Q: How does a nanobody hold on to a site where greasy helical side chains lie beside acidic and polar ones? It has to cover the former while giving the latter partners in place of water. The target is an HxlR family transcriptional regulator from Hyphomicrobiales.

Target sequence: MTIPTRPDGKTPLLSSTPAFENDGDGSCPIREVLDRVGDTWSILVIFNLQEGSMRFNALRRTIEGISQRMLTVTLRSLERDGLVSRHVRPTSPPEVEYSLTELGHSLALPIDVLGQWAVRNRDLLRDARSRFDGSIE

Starting nanobody: QLQLVESGGGLVQPGGSLRLSCEASGFTFSKPSMYWYRQAPGKQRELVAFITNRGSGFYADSVKGRFTISRDNAKNTVYLQMNSLRPEDTAIYYCAKRNVRQWDIVVYWGKGTPVTVSS

Predicted structure:
Amino acid sequence: MTIPTRPDGKTPLLSSTPAFENDGDGSCPIREVLDRVGDTWSILVIFNLQEGSMRFNALRRTIEGISQRMLTVTLRSLERDGLVSRHVRPTSPPEVEYSLTELGHSLALPIDVLGQWAVRNRDLLRDARSRFDGSIE
Amino acid sequence: QLQLVESGGGLVQPGGSLRLSCEASGFTFSKPSMYWYRQAPGKQRELVAFITNRGSGFYADSVKGRFTISRDNAKNTVYLQMNSLRPEDTAIYYCAKRNVRQWDIVVYWGKGTPVTVSS
């Protein structure tokens, strides 16, 4: 559906607003969040840390198939976005643990909704892919 | 033997309050997050709230500001204080524990406690 404009080509004839507000630099907040939820390693880290803080090697053992390098990159990215915090426990010897921040925990709610949608529509998604793949003859 | 036993449900008028309890056993209660879900007739089960092992509560938008989740690790009990109840809060409420293994999130459910909000 195209939105008609006035003859100056700049003024829409219909009032409209974006579905989601952009940041002042034009970046889209939903794209930034989707970069996190579209990354399987980030989601698995969030899932595990929702159940309590964990050391690096515990996360690596629990998340099947993740390399040490990939877990390092993933944790750094989540920390940069304020979803994960890294801290040194005052033990002997000192121990590094990772936990979700309050913001990180709050992200679990929309992720749960998305997961429920995926489960609910699993057969429809599979059937659509099968029909598409069968039509490429 | 993991067990989750909910109690405290009942019939209440709109605007009223209920406090649900869930006694847990069969795991180290102080470690995981604990969850409350609900299922209204004809609808899918939905997450209502969860509480981290450090006591921070998180809520679905539909209940935020009205419900408060808390835990008492000494009693192996998680609570859901439900205030300003509405007819749309009518559901069976389930206490839950999650166990994460890769993409398999196994949810262990209690038997549920029914809540009816009606005049």

A: Comparing variants helps, with each trial built on the best design so far, the current lead. All structures and outcomes here come from a structure prediction model, and none is measured in an assay. Residues are numbered sequentially along each chain, with no antibody scheme.

Q: What does S33T do in the binder's CDR1?

A: It gives a large predicted gain and becomes the current lead. Threonine keeps serine's hydrogen bond to the backbone of target Q50, and adds packing and a backbone-to-backbone hydrogen bond with target E51. Binder R98 also gains a salt bridge to E51. The extra methyl group may fill a small gap and steady the local backbone.

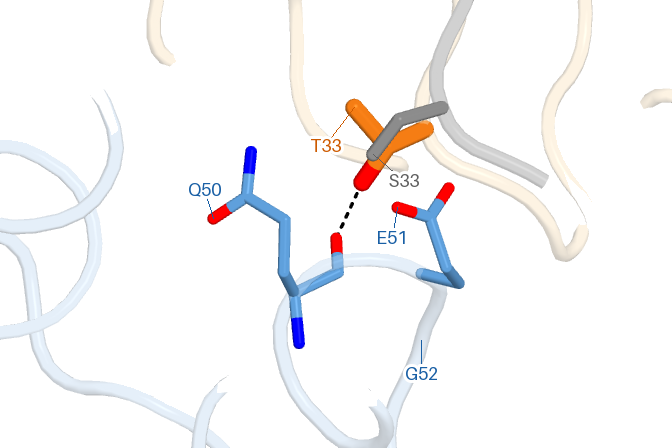
S33T is shown with the old side chain gray, the new one orange and target Q50, E51 and G52 blue. Here and below, any dashes link polar atoms that lie close in one sampled model; some don't hold up in repeat predictions, and the text doesn't count them.

Q: And T33Y, at the same position?

A: The predicted effect is strongly negative, so T33 stays. The model no longer places the binder with confidence, leaving no new contacts to interpret. Threonine sits against the main chain of target Q50 and E51, where an aromatic ring probably lacks room.

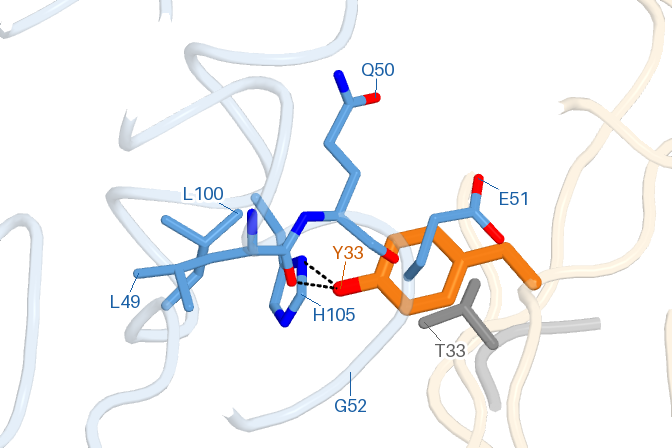
T33Y is shown near target Q50, E51, G52 and H105.

Q: How does S56R fare in CDR2?

A: It is predicted to improve binding and is carried forward. Serine's hydrogen bond to target E102 gives way to a salt bridge and packing against the same residue. A long, positive side chain plausibly suits this acid well enough to outweigh the lost packing of binder Q44 against target R120.

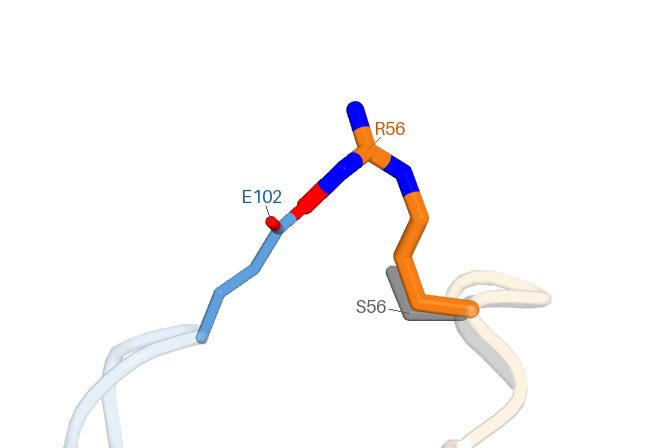
S56R is shown beside target E102.

Q: What about N53Y, in the same loop?

A: Predicted binding is about the same, and the substitution is not adopted. Asparagine has no steady contact, whereas tyrosine lies against target E51, G52, S53, S99 and H105 and hydrogen bonds to the backbone of target L100. The contacts do not explain why this brings no benefit.

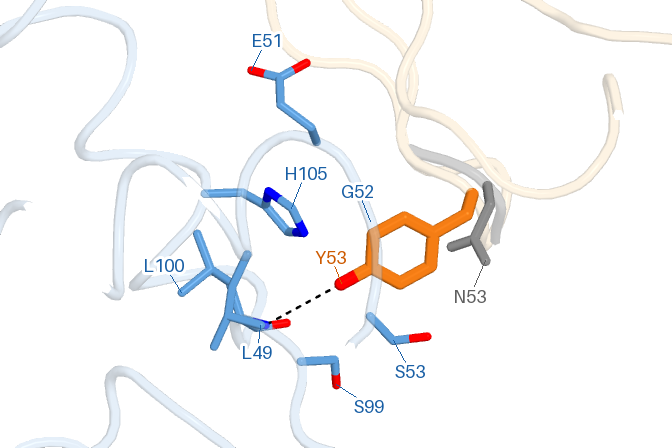
N53Y is shown among target E51, G52, S53, S99, L100 and H105.

Q: In CDR3, what happens with R98W?

A: There is a large predicted loss, and the current lead stands. Arginine rests against target E51 and forms a salt bridge with it, while the tryptophan variant has no reliable placement. Losing the charge, adding a rigid ring, or both could be responsible.

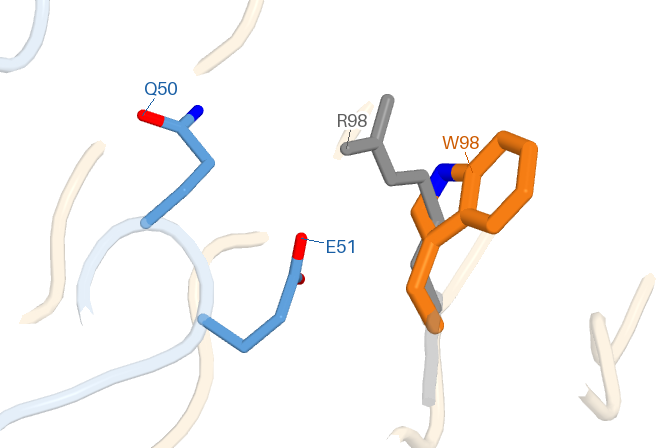
R98W is laid onto the earlier design's pose beside target Q50 and E51.

Q: How does T33Y behave now that the binder carries R56?

A: It is again a far poorer predicted binder and is set aside. Threonine's contacts with target Q50 and E51 give way to an uncertain binding mode, so the salt bridge in CDR2 does not appear to compensate.

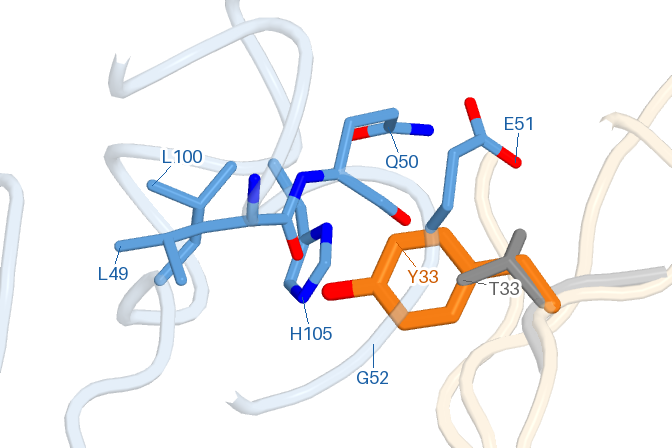
T33Y is overlaid on the earlier design's pose near target Q50, E51 and H105.

Q: Suppose P32R in CDR1 and N53Y come together?

A: The pair yields a predicted gain, and both enter the current lead. Proline only grazes target E51, whereas arginine packs against it. Tyrosine covers the same patch as before, now hydrogen bonding to the backbones of target L49 and L100, while binder V100 loses contact with E51. Since N53Y alone is neutral, P32R seems to matter, but it may act either independently or through the tyrosine.

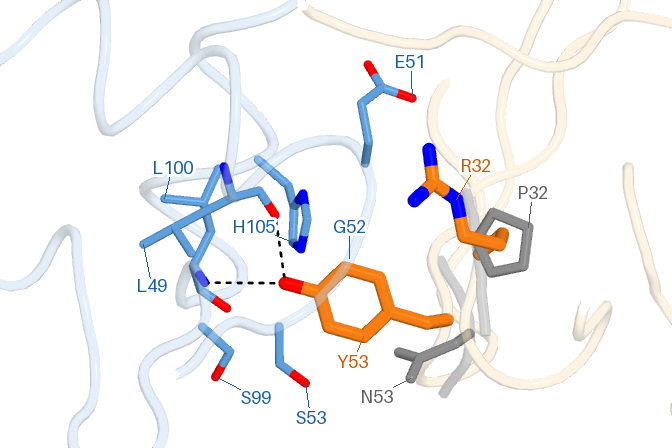
P32R and N53Y are shown with target L49, E51, S99, L100 and H105.

Q: What does W103F do in CDR3?

A: The predicted effect is roughly neutral, and W103 is retained. Tryptophan covers target T40, I43, L44 and F47, a largely hydrophobic helical patch. Phenylalanine reaches all but F47, which suggests that a smaller aromatic ring can do most of the job.

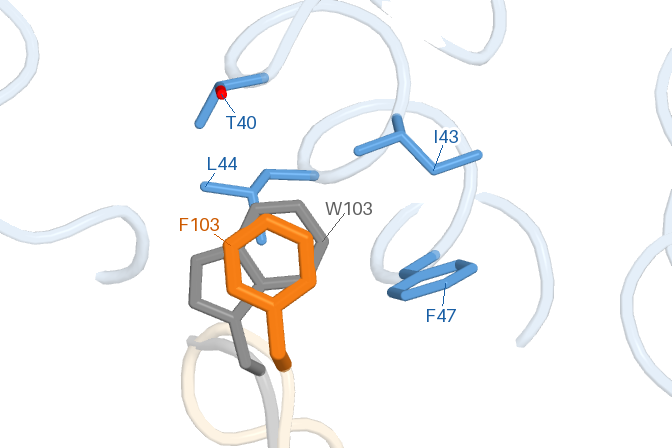
W103F is shown against target T40, I43, L44 and F47.

Q: And T33V with Y35H, both in CDR1?

A: That variant is far inferior by the score, and neither substitution is kept. Valine retains the contacts with target E51 but, lacking a hydroxyl, loses the hydrogen bond to the backbone of target Q50. Histidine merely brushes E51, where tyrosine packs and hydrogen bonds to both Q50 and E51. The binder shifts, gaining some hydrogen bonds elsewhere while its F50 loses packing. The disrupted polar network is a likely cause, though this trial cannot divide the blame.

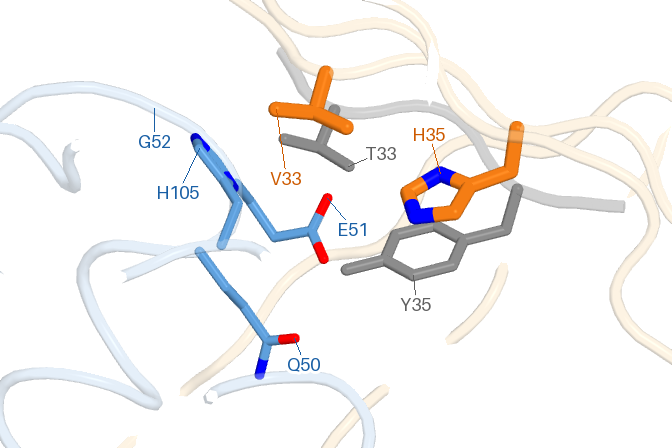
T33V and Y35H are shown near target Q50, E51, G52 and H105.

Q: What comes of F58H in CDR2?

A: It is predicted to impair binding, so F58 remains. Phenylalanine lies across target E102, H105 and S106. Histidine hydrogen bonds to E102 but packs only against H105. Binder R32 and R54 gain hydrogen bonds to the target backbone, yet broad nonpolar coverage of this helix seems to be worth more.

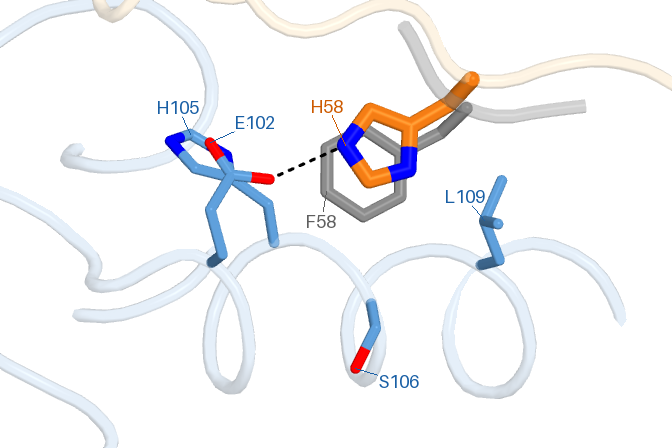
F58H is shown beside target E102, H105, S106 and L109.

Q: How about F50Y in CDR2 together with R98E?

A: The predicted loss is large, and both are dropped. In the current lead, F50 contacts target Q50, H105, A108 and L109, and R98 pairs with target E51. The variant cannot be placed confidently. Glutamate may repel E51, consistent with the R98W result in suggesting that the positive charge matters, but the added hydroxyl of F50Y could also contribute.

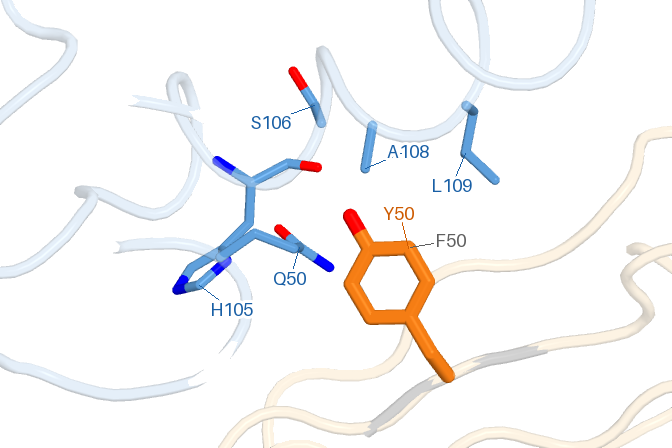
F50Y is laid onto the earlier design's pose near target Q50, H105, A108 and L109.

Q: What is the effect of V100L in CDR3?

A: It makes a poorer predicted binder, and valine stays. Both side chains touch target F47 and N48. With leucine, however, binder I105 loses its packing against F47, and binder K31 approaches the like charge of target R89. Despite new polar contacts elsewhere, the longer side chain may disturb the fit of the loop.

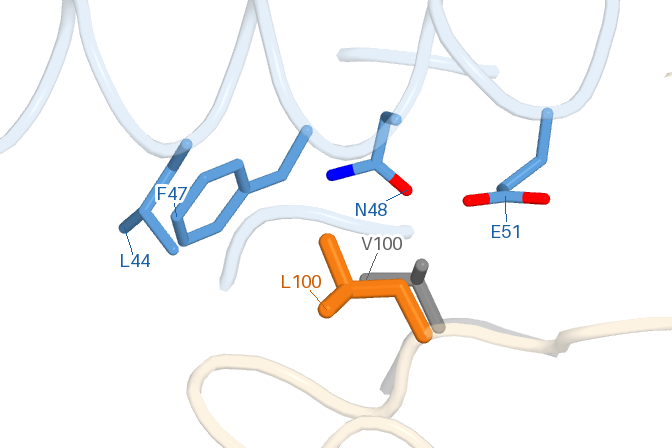
V100L is shown with target L44, F47, N48 and E51.

Q: What if Y35G is combined with W103L?

A: Together they are predicted to impair binding severely, leaving the current lead unchanged. No dependable arrangement of the complex emerges. Glycine removes the side chain that hydrogen bonds to target Q50 and E51, and leucine offers less surface to the patch around target I43 and L44. Either or both could account for the result.

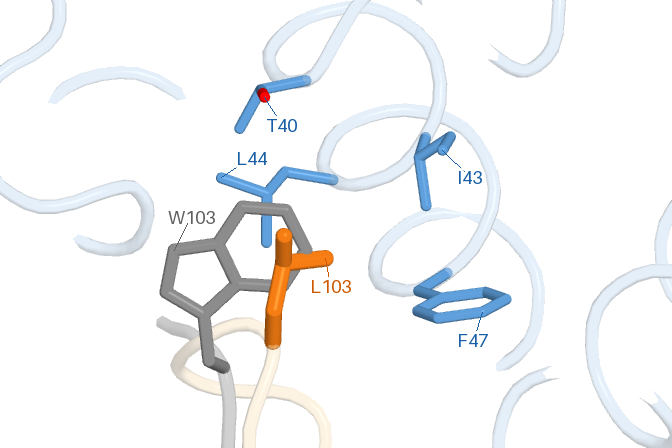
W103L is shown near target T40, I43, L44 and F47.

Q: How does T33H compare with the current lead?

A: By the score it is far inferior, and T33 is kept. Threonine's hydrogen bonds to target Q50 and E51 are replaced by no trustworthy binding geometry. Histidine is smaller than tyrosine, but its ring is probably still too bulky so close to the target's backbone.

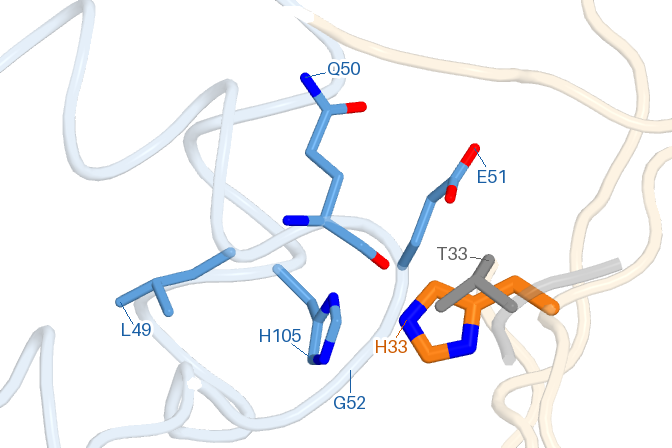
T33H is shown beside target Q50, E51, G52 and H105.

Q: And Y59T in CDR2?

A: The predicted effect is negative, so tyrosine is retained. It only skims target L109, and threonine makes no steady contact. Elsewhere, binder F50 loses target A108 and binder I105 loses target F47, although binder R98 gains a salt bridge with target D112. The direct contacts explain little, and tyrosine may instead support the shape of the binding face.

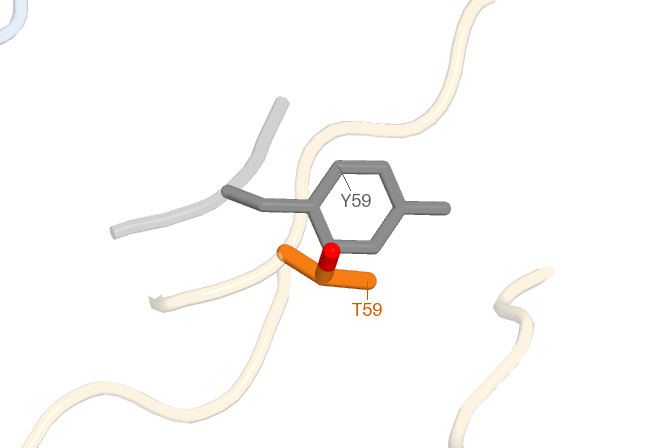
Y59T is shown with no target residue close enough to be drawn.

Q: What does V100M give?

A: It gives a predicted loss and is not carried forward. Methionine still meets target F47 and N48, but binder I105 loses F47 and binder F50 loses target A108, alongside some new contacts elsewhere. Leucine and methionine both cost the I105 contact, suggesting that compact valine leaves its neighbor room to pack.

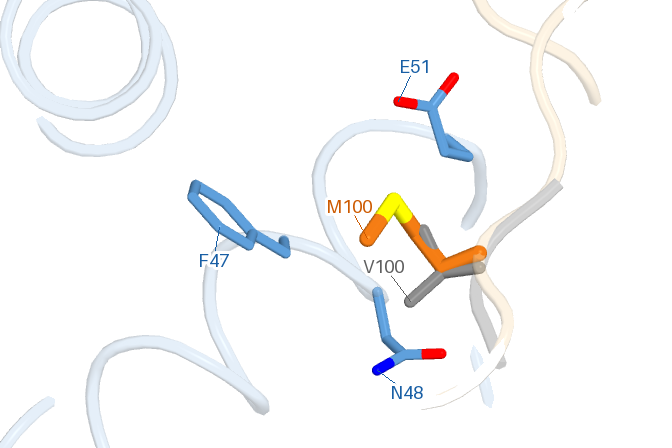
V100M is shown next to target F47, N48 and E51.

Q: How does Q102G fare in CDR3?

A: Predicted binding is essentially unchanged, and the current lead keeps Q102. Glutamine lies against target E64 and hydrogen bonds to its backbone, while glycine makes only glancing contact with target L44 and T62. The glutamine's contacts therefore appear dispensable.

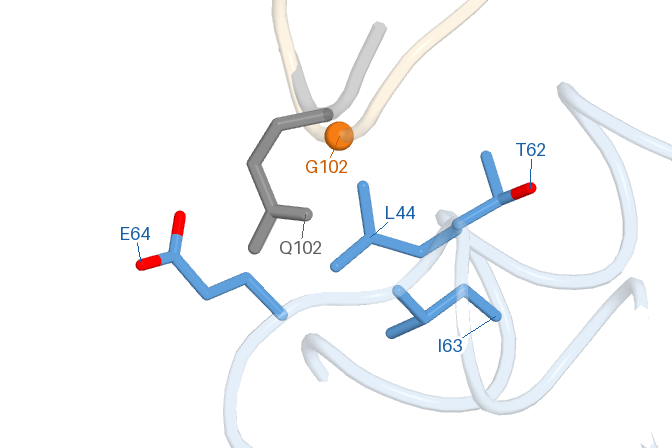
Q102G is shown near target L44, T62, I63 and E64.

Q: Which design is best overall?

A: It is the one carrying P32R, S33T, N53Y and S56R, a far better predicted binder than the start, with a confidently modelled interface.

Final nanobody: QLQLVESGGGLVQPGGSLRLSCEASGFTFSKRTMYWYRQAPGKQRELVAFITYRGRGFYADSVKGRFTISRDNAKNTVYLQMNSLRPEDTAIYYCAKRNVRQWDIVVYWGKGTPVTVSS

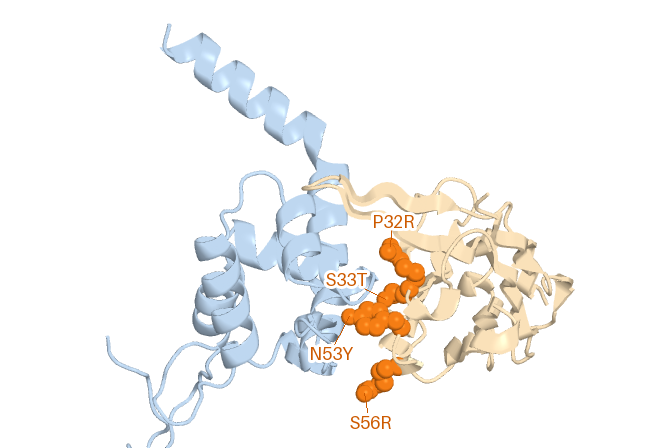
The whole final complex is shown with the target pale blue, the binder pale orange and the side chains that differ from the start as orange spheres.

Q: What does this target want from a binder?

A: Around target Q50 and E51, the predictions favor a close polar fit: threonine at binder position 33, tyrosine at 35 and arginine at 98, with binder R32 and Y53 helping as a pair. Along the target helix from E102 to L109, they favor arginine at binder position 56 for the acid and phenylalanine at 58 for packing, beside binder F50. The case for Y35 and F50 is less direct, because neither changes alone.

At the hydrophobic patch around target L44 and F47, they favor compact valine at binder position 100 and accept tryptophan or phenylalanine at 103, while 102 can do without its side chain. In the binder, they weigh against rings at 33, loss of the arginine at 98, histidine at 58, longer side chains at 100 and threonine in place of Y59.